Biochemist: A tryptophan sits in a loop at this site on adenosylcobinamide kinase from Mycobacteriales, and a 66-residue minibinder is modelled against it.

The target: MRTLILGGARSGKSGVAESLVGDADCVYVATARPFGKEFDADFKARIASHRQRRPSHWTTEDQRDLCECLAQHSTGILLVDDLATWLTARIDAANAWDSPMALLPSLERELCEALAAASADVIMVSAEVGMSVIPEHPSARAFRDALGSLNQMVAGQSDRVLLVIAGQTLELKA

The starting binder: SKYNPIADIIVELTEEDVPEQFKEWLYQGVKEKDPKKIRSRLNILEVFIDQDRFKYYKKKLEKILQ

Computed backbone of the complex, before any changes:
Amino acid sequence: MRTLILGGARSGKSGVAESLVGDADCVYVATARPFGKEFDADFKARIASHRQRRPSHWTTEDQRDLCECLAQHSTGILLVDDLATWLTARIDAANAWDSPMALLPSLERELCEALAAASADVIMVSAEVGMSVIPEHPSARAFRDALGSLNQMVAGQSDRVLLVIAGQTLELKA
Amino acid sequence: SKYNPIADIIVELTEEDVPEQFKEWLYQGVKEKDPKKIRSRLNILEVFIDQDRFKYYKKKLEKILQ
């Protein structure tokens, strides 16, 4: 089963994802850093009180990209929190900030194929960015457009799509 | 060095409701001491937070990097 959870800033979308996981075995997919690298210990120490909120029964996958995680794990729940950060990491790695939309077709194809082949249950959290103020910076506008397109493709590949506003959930697709 | 005050800006972002992994990604740019990466990554913050909050962080960054 594939579930996409959308929400704006301060919507509660990550809390809804946590509630859907409940007590199930869960692999949390780390999407923001180069493979095989430890998170910076100084940064971890500076933010330690903010990071301690993840359930202790979750494991973290930080050695594989999202598409590899989808192929590797065959049981339980994969939690992707979030797709927006995955997209920033992929654009950054390709040095594609001048034209994120040019990179997007290949990223969408890769993720679409991985989602179609995935055996585990997948919960994906993403930012809803189409209802907010249009960014002033060209790269931020381009990213907003790319994320909107990615969310649309992922929603099409999902069995459930949830919108979270003010901690309340609206089911857009069942 | 100027990168210490920039790191403090990124730590301040822990008070904003943005993806945890996005904040870690921003901090990597500071560790690499790459002002182009710091600027380009921070500009994406405008997608996640209110424009007045974004302008607050952007102004602090540019004052240090000028």

Structural biologist: All structures and effects on binding here come from computation, not measurement. Substitutions are in the binder, and the partners they touch are the target's.

Biochemist: Binder Asn43, in helix 3, hydrogen-bonds to target His137. What does N43D do?

Structural biologist: It scores level with the start, which remains the running best. Aspartate keeps the bond and packing, so the added charge seems unimportant.

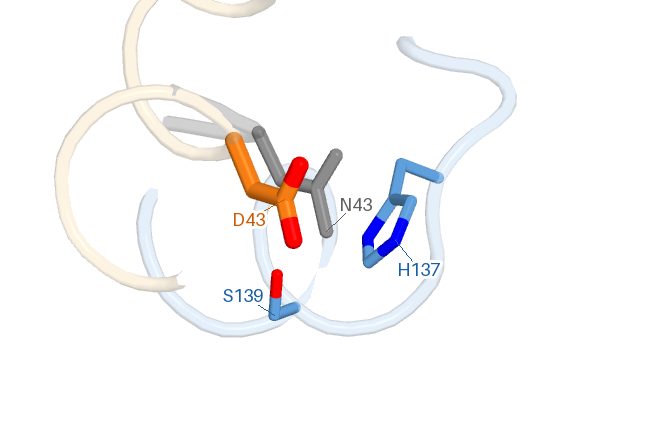
N43D near target His137 and Ser139, with the old side chain gray, the new orange and target residues blue. The close-ups each come from a single predicted structure, whose polar contacts are dashed; the text counts only contacts that most of the models share.

Biochemist: P19K/E24R/W25N replaces a loop proline against target Asp82 and, in helix 2, a glutamate paired with Arg51 and a tryptophan against Thr88, Asp92 and Trp97. What happens?

Structural biologist: It is a predicted loss. The mutant cannot be placed reliably, so contacts offer no explanation.

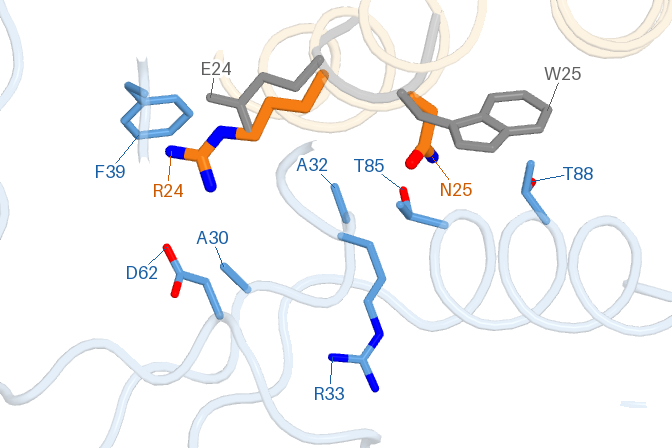
E24R/W25N near target Arg33, Phe39 and Thr88.

Biochemist: And N4D, in helix 1, where the asparagine has no lasting partner?

Structural biologist: A large predicted gain makes it the running best. Binder Asp4 rests against target Arg46, whose positive charge probably suits it. Binder Trp25 and Gln28 also gain hydrogen bonds, to target Asp92 and the Arg33 backbone respectively.

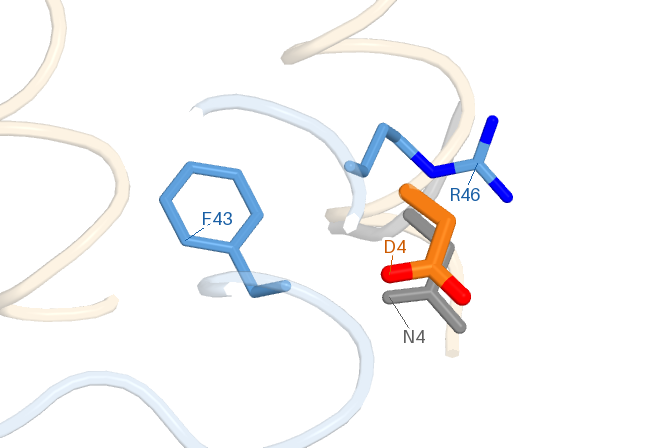
N4D near target Phe43 and Arg46, with the old binder laid onto the new pose.

Biochemist: Binder Gln21, in helix 2, hydrogen-bonds to target Tyr28 and the Thr31 and Ala32 backbone. What about Q21S?

Structural biologist: It is predicted to bind much more weakly. Serine bonds to target Thr31 and the Asp81 backbone, but the bonds just gained by binder Trp25 and Gln28 vanish. In this background, the helix may sit differently.

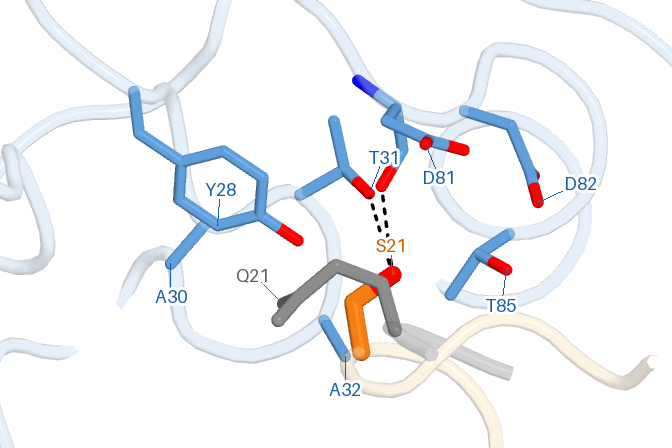
Q21S near target Tyr28, Thr31 and Asp81.

Biochemist: Next door, binder Phe22 leans on target Thr88. How does F22M fare?

Structural biologist: It scores below the running best. Methionine lies against target Ala84 and Thr85 instead, perhaps filling the space less well than a rigid ring.

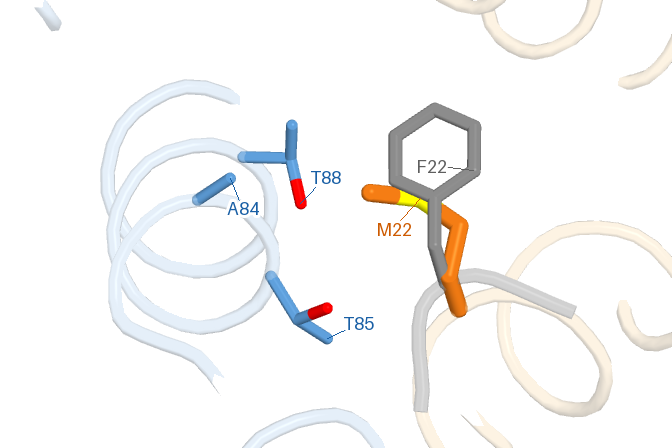
F22M near target Ala84, Thr85 and Thr88.

Biochemist: What about Q28E, at the helix 2 glutamine bonded to the target's Arg33 backbone?

Structural biologist: Weaker binding is predicted. Glutamate finds no stable partner here, and binder Gln21 loses its bonds to the target backbone, which may explain the cost.

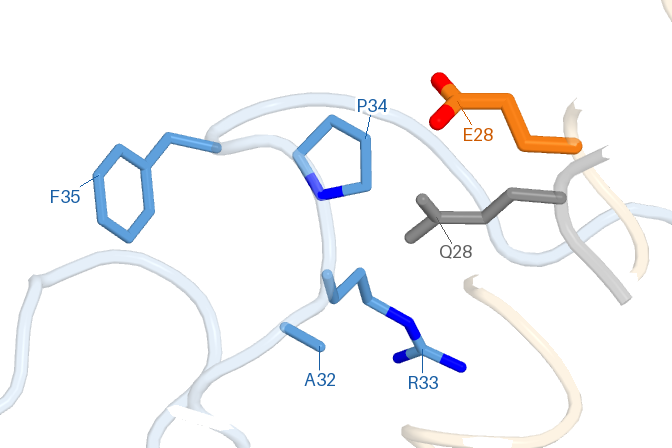
Q28E near target Arg33, Pro34 and Phe35.

Biochemist: Q21S/F22M/D52E changes the residues touching target Tyr28 and Thr88, plus an unengaged aspartate in helix 4. The result?

Structural biologist: A large predicted loss. Serine only touches target Thr85, methionine meets Thr85 and Thr88, and glutamate stays free. The missing hydrogen bonds at position 21 plausibly contribute.

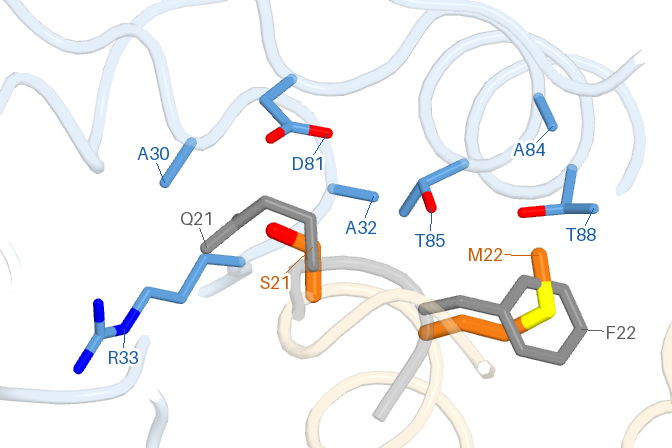
Q21S/F22M near target Ala32, Thr85 and Thr88.

Biochemist: And D8S/E20D/Q28D, whose original residues meet target Arg46, Gln52 and Arg33 respectively?

Structural biologist: This mutant scores below the running best. The new aspartates form salt bridges with target Arg51 and Lys37, but serine gives up the bridge to Arg46, which may outweigh them.

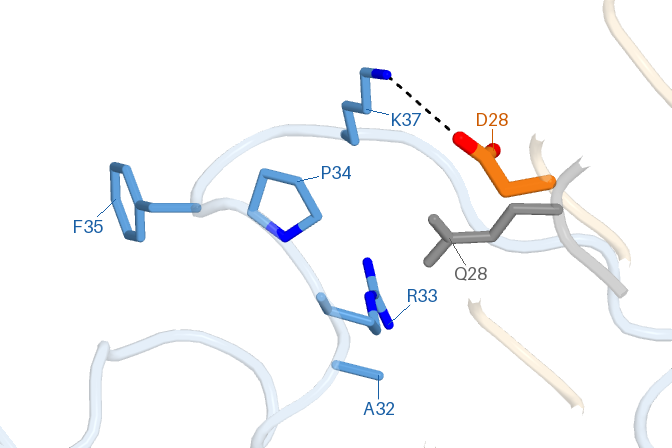
Q28D near target Arg33 and Lys37.

Biochemist: E20N/E24Y/E32I replaces helix 2 glutamates that touch target Gln52, pair with Arg51 and graze Phe35. What follows?

Structural biologist: A predicted loss. Tyrosine reaches target Phe43, while asparagine and isoleucine hold nothing. The ring may not repay the lost salt bridge.

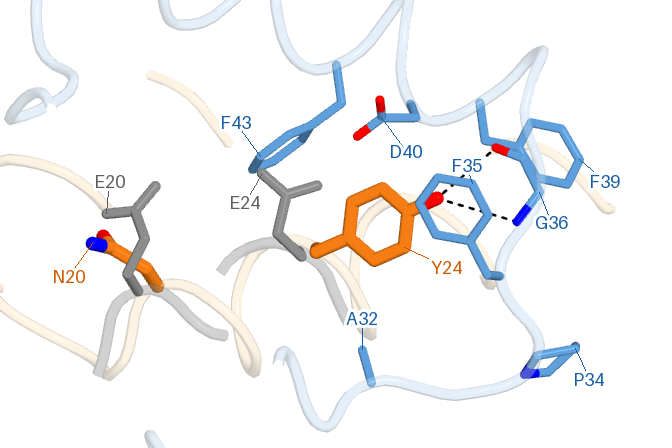
E20N/E24Y near target Phe35, Phe39 and Phe43.

Biochemist: What of D8Y/Q21M/F48Y? It alters the partners of target Arg46 and Tyr28, and a helix 3 phenylalanine against Ala84, Ala127 and Phe143.

Structural biologist: It scores far below the running best, with no dependable placement. The new contacts are unknown, and no single substitution can be blamed.

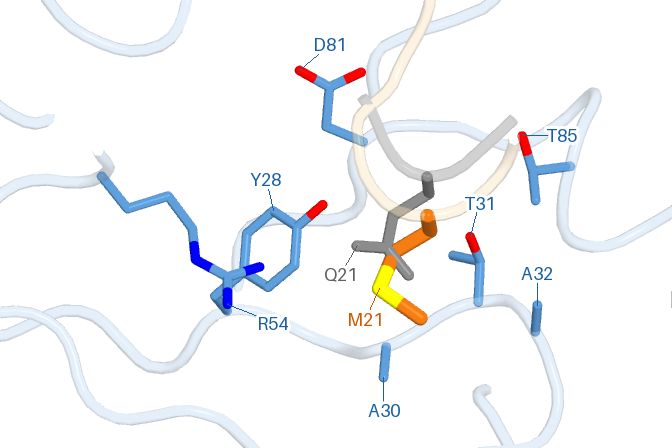
Q21M near target Tyr28, Thr31 and Thr85.

Biochemist: In D4Q/P19Y/E46Q, the old residues touch target Arg46, Asp82 and the Pro135 to His137 loop. How does it do?

Structural biologist: It is predicted to bind far more weakly. Binder Gln4 leaves target Arg46, tyrosine meets Ala9, and binder Gln46 lacks the bond to the target's Glu136 backbone. Any of these could contribute.

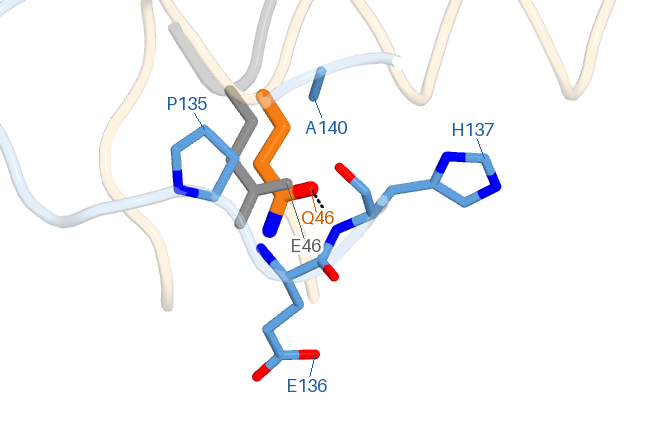
E46Q near target Pro135, Glu136 and His137.

Biochemist: And E24F/W25R/N43K, at the partners of target Arg51, Trp97 and His137?

Structural biologist: The predicted loss is large. Phenylalanine finds target Phe35, Phe43 and Lys44, arginine pairs with Asp92 but leaves Trp97, and lysine loses His137. The new contacts apparently cannot replace the old.

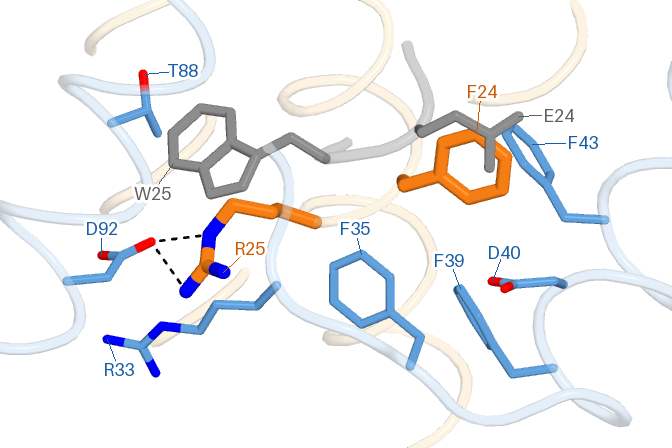
E24F/W25R near target Phe35, Phe43 and Asp92.

Biochemist: P19S/Q21S/Q28E changes the proline against target Asp82 and the glutamines bonded to Tyr28 and Arg33. What is the outcome?

Structural biologist: It is predicted to bind more tightly and becomes the running best, retaining N4D. Binder Ser19 hydrogen-bonds to target Asp82, binder Ser21 to target Thr31 and the Thr31 and Asp81 backbones, and binder Glu28 pairs with target Lys37. Q21S and Q28E each score lower alone, so context matters. Perhaps removing proline lets helix 2 settle, though P19S is not isolated.

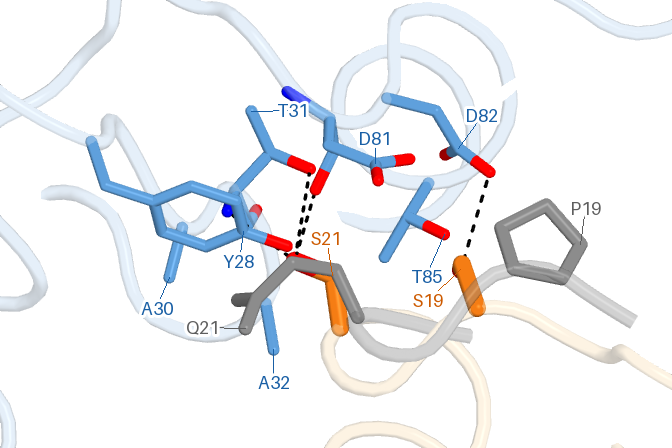
P19S/Q21S near target Thr31, Asp81 and Asp82.

Biochemist: From there, what about S21H/E24F/E28T? The serine bonds to target Thr31, and the glutamates now pair with Arg33 and Lys37.

Structural biologist: It scores below the running best. Histidine touches target Tyr28 and Ala30, phenylalanine joins the patch around Phe43, and threonine is unengaged. Trading polar bonds for packing seems unfavorable here.

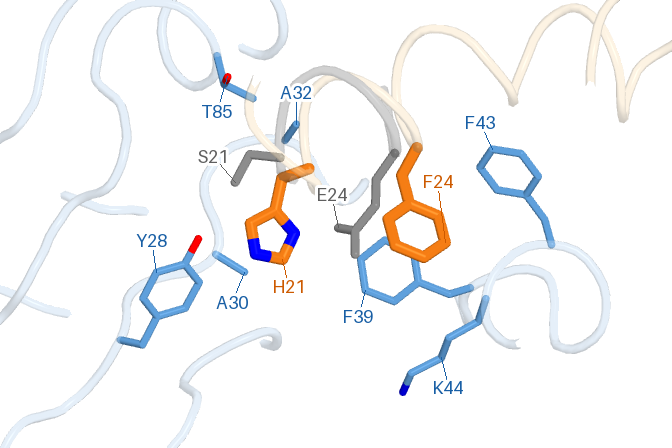
S21H/E24F near target Tyr28, Ala30 and Phe43.

Biochemist: T14A/E24F/E28Q changes those same glutamates and a helix 1 threonine against target His50. How does that compare?

Structural biologist: It brings a predicted loss. Alanine keeps target His50, phenylalanine contacts Phe39 and Phe43, and glutamine just brushes Pro34. Losing the salt bridges is the likely cost.

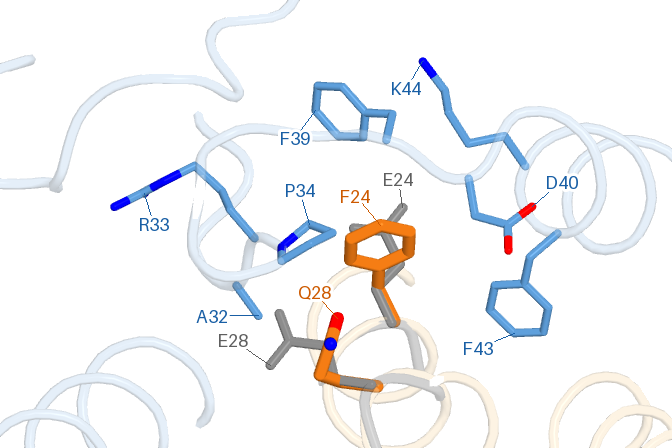
E24F/E28Q near target Pro34, Phe39 and Phe43.

Biochemist: And D17W/S21N/I44M? The loop aspartate touches target Arg10, the serine Thr31, and the helix 3 isoleucine Trp97, Ser139 and Phe143.

Structural biologist: Much weaker binding is predicted. The binder's position is too uncertain to say why.

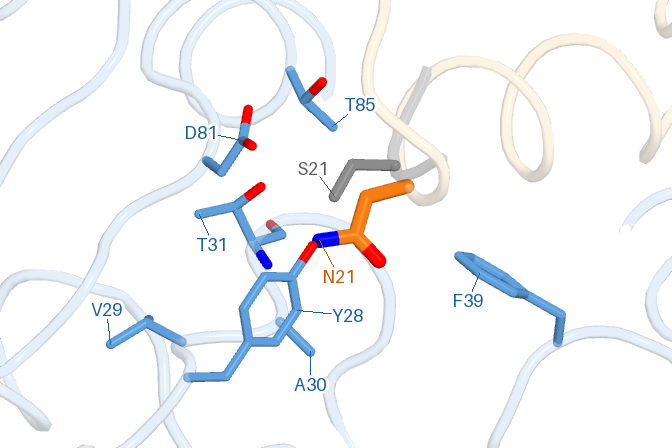
S21N near target Tyr28, Thr31 and Asp81.

Biochemist: D17N/K23N/Y27W takes that aspartate, plus helix 2's lysine against target Ile47 and tyrosine against Asp40 and Phe43. What then?

Structural biologist: The mutant is predicted to bind more weakly. Binder Asn17 keeps target Arg10, but binder Asn23 disengages and tryptophan only skims target Phe35 and Phe39. The Lys37 bridge also goes, suggesting a looser helix 2.

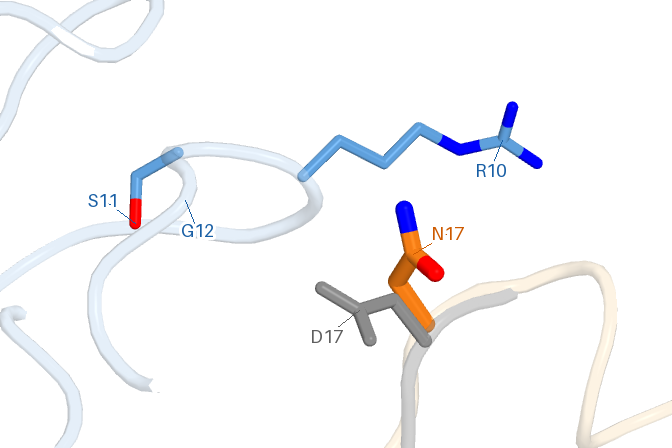
D17N near target Arg10, Ser11 and Gly12.

Biochemist: What does D17G do, at the same contact with target Arg10?

Structural biologist: Predicted binding is essentially unchanged, and the running best stands. Glycine hardly reaches target Ala9 and Arg10, so the aspartate probably adds little.

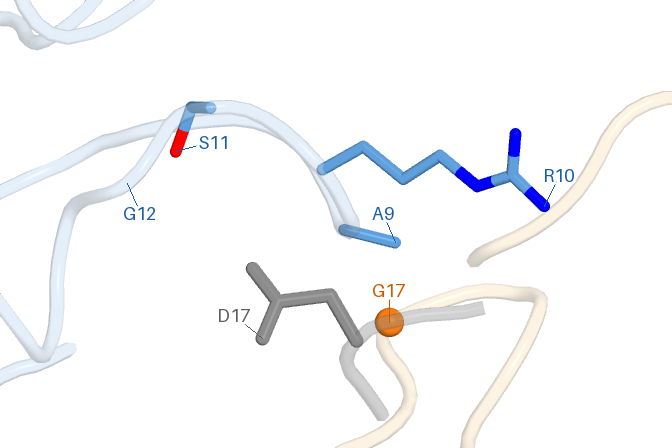
D17G near target Ala9 and Arg10.

Biochemist: Binder Glu46, in helix 3, bonds to the backbone of target Glu136 and His137, close to Glu136's like charge. What about E46W?

Structural biologist: It scores far below the running best. Tryptophan retains only target Pro135, and binder Val47 loses target Ala140 and Arg144. The backbone bonds seem worth more than relief from repulsion.

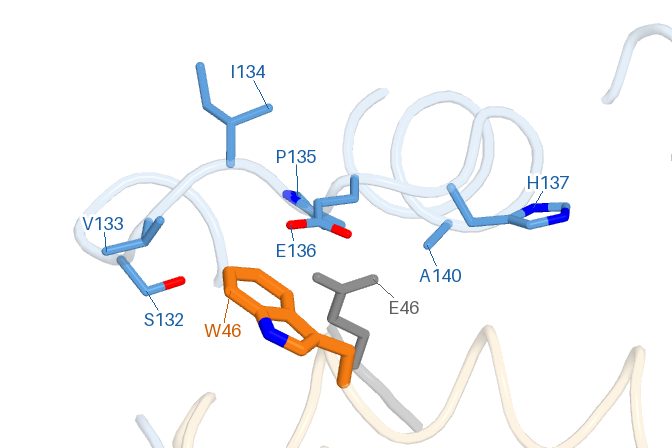
E46W near target Pro135, Glu136 and His137.

Biochemist: Which design is best overall?

Structural biologist: N4D/P19S/Q21S/Q28E, which scores far above the start and has a confidently predicted interface.

Its sequence: SKYDPIADIIVELTEEDVSESFKEWLYEGVKEKDPKKIRSRLNILEVFIDQDRFKYYKKKLEKILQ

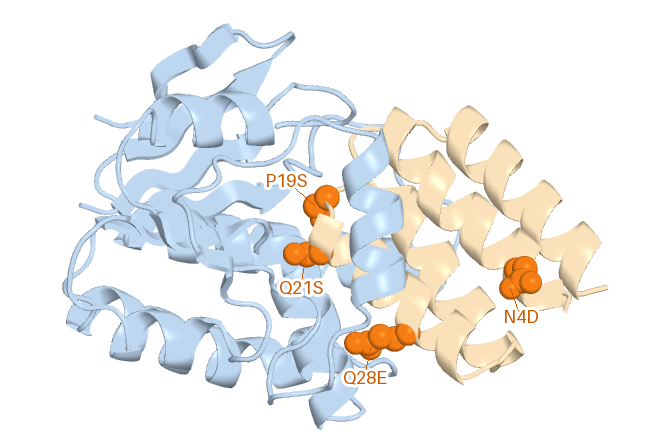
The final complex, with the target pale blue, the binder pale orange and side chains that differ from the start as orange spheres.

Biochemist: So what does this target want from a binder?

Structural biologist: The predictions favor acids facing its basic residues. Aspartate at position 4, introduced beside target Arg46, has the clearest support. Glutamates at 24 and 28 pair with target Arg33 and Lys37, though their support comes from combined substitutions. Serines at 19 and 21 suit the polar groups around target Asp82 and Thr31, as a set with binder Glu28.

The modelled hydrophobic core uses binder Trp25, Ile44, Val47 and Phe48 around target Trp97 and Phe143. Phenylalanine is favored over methionine at 22, and glutamate at 46 holds the target's loop backbone. Position 17 tolerates glycine, and 43 aspartate. The predictions disfavor exchanging salt bridges or backbone hydrogen bonds for aromatic bulk, and taking Q21S or Q28E alone.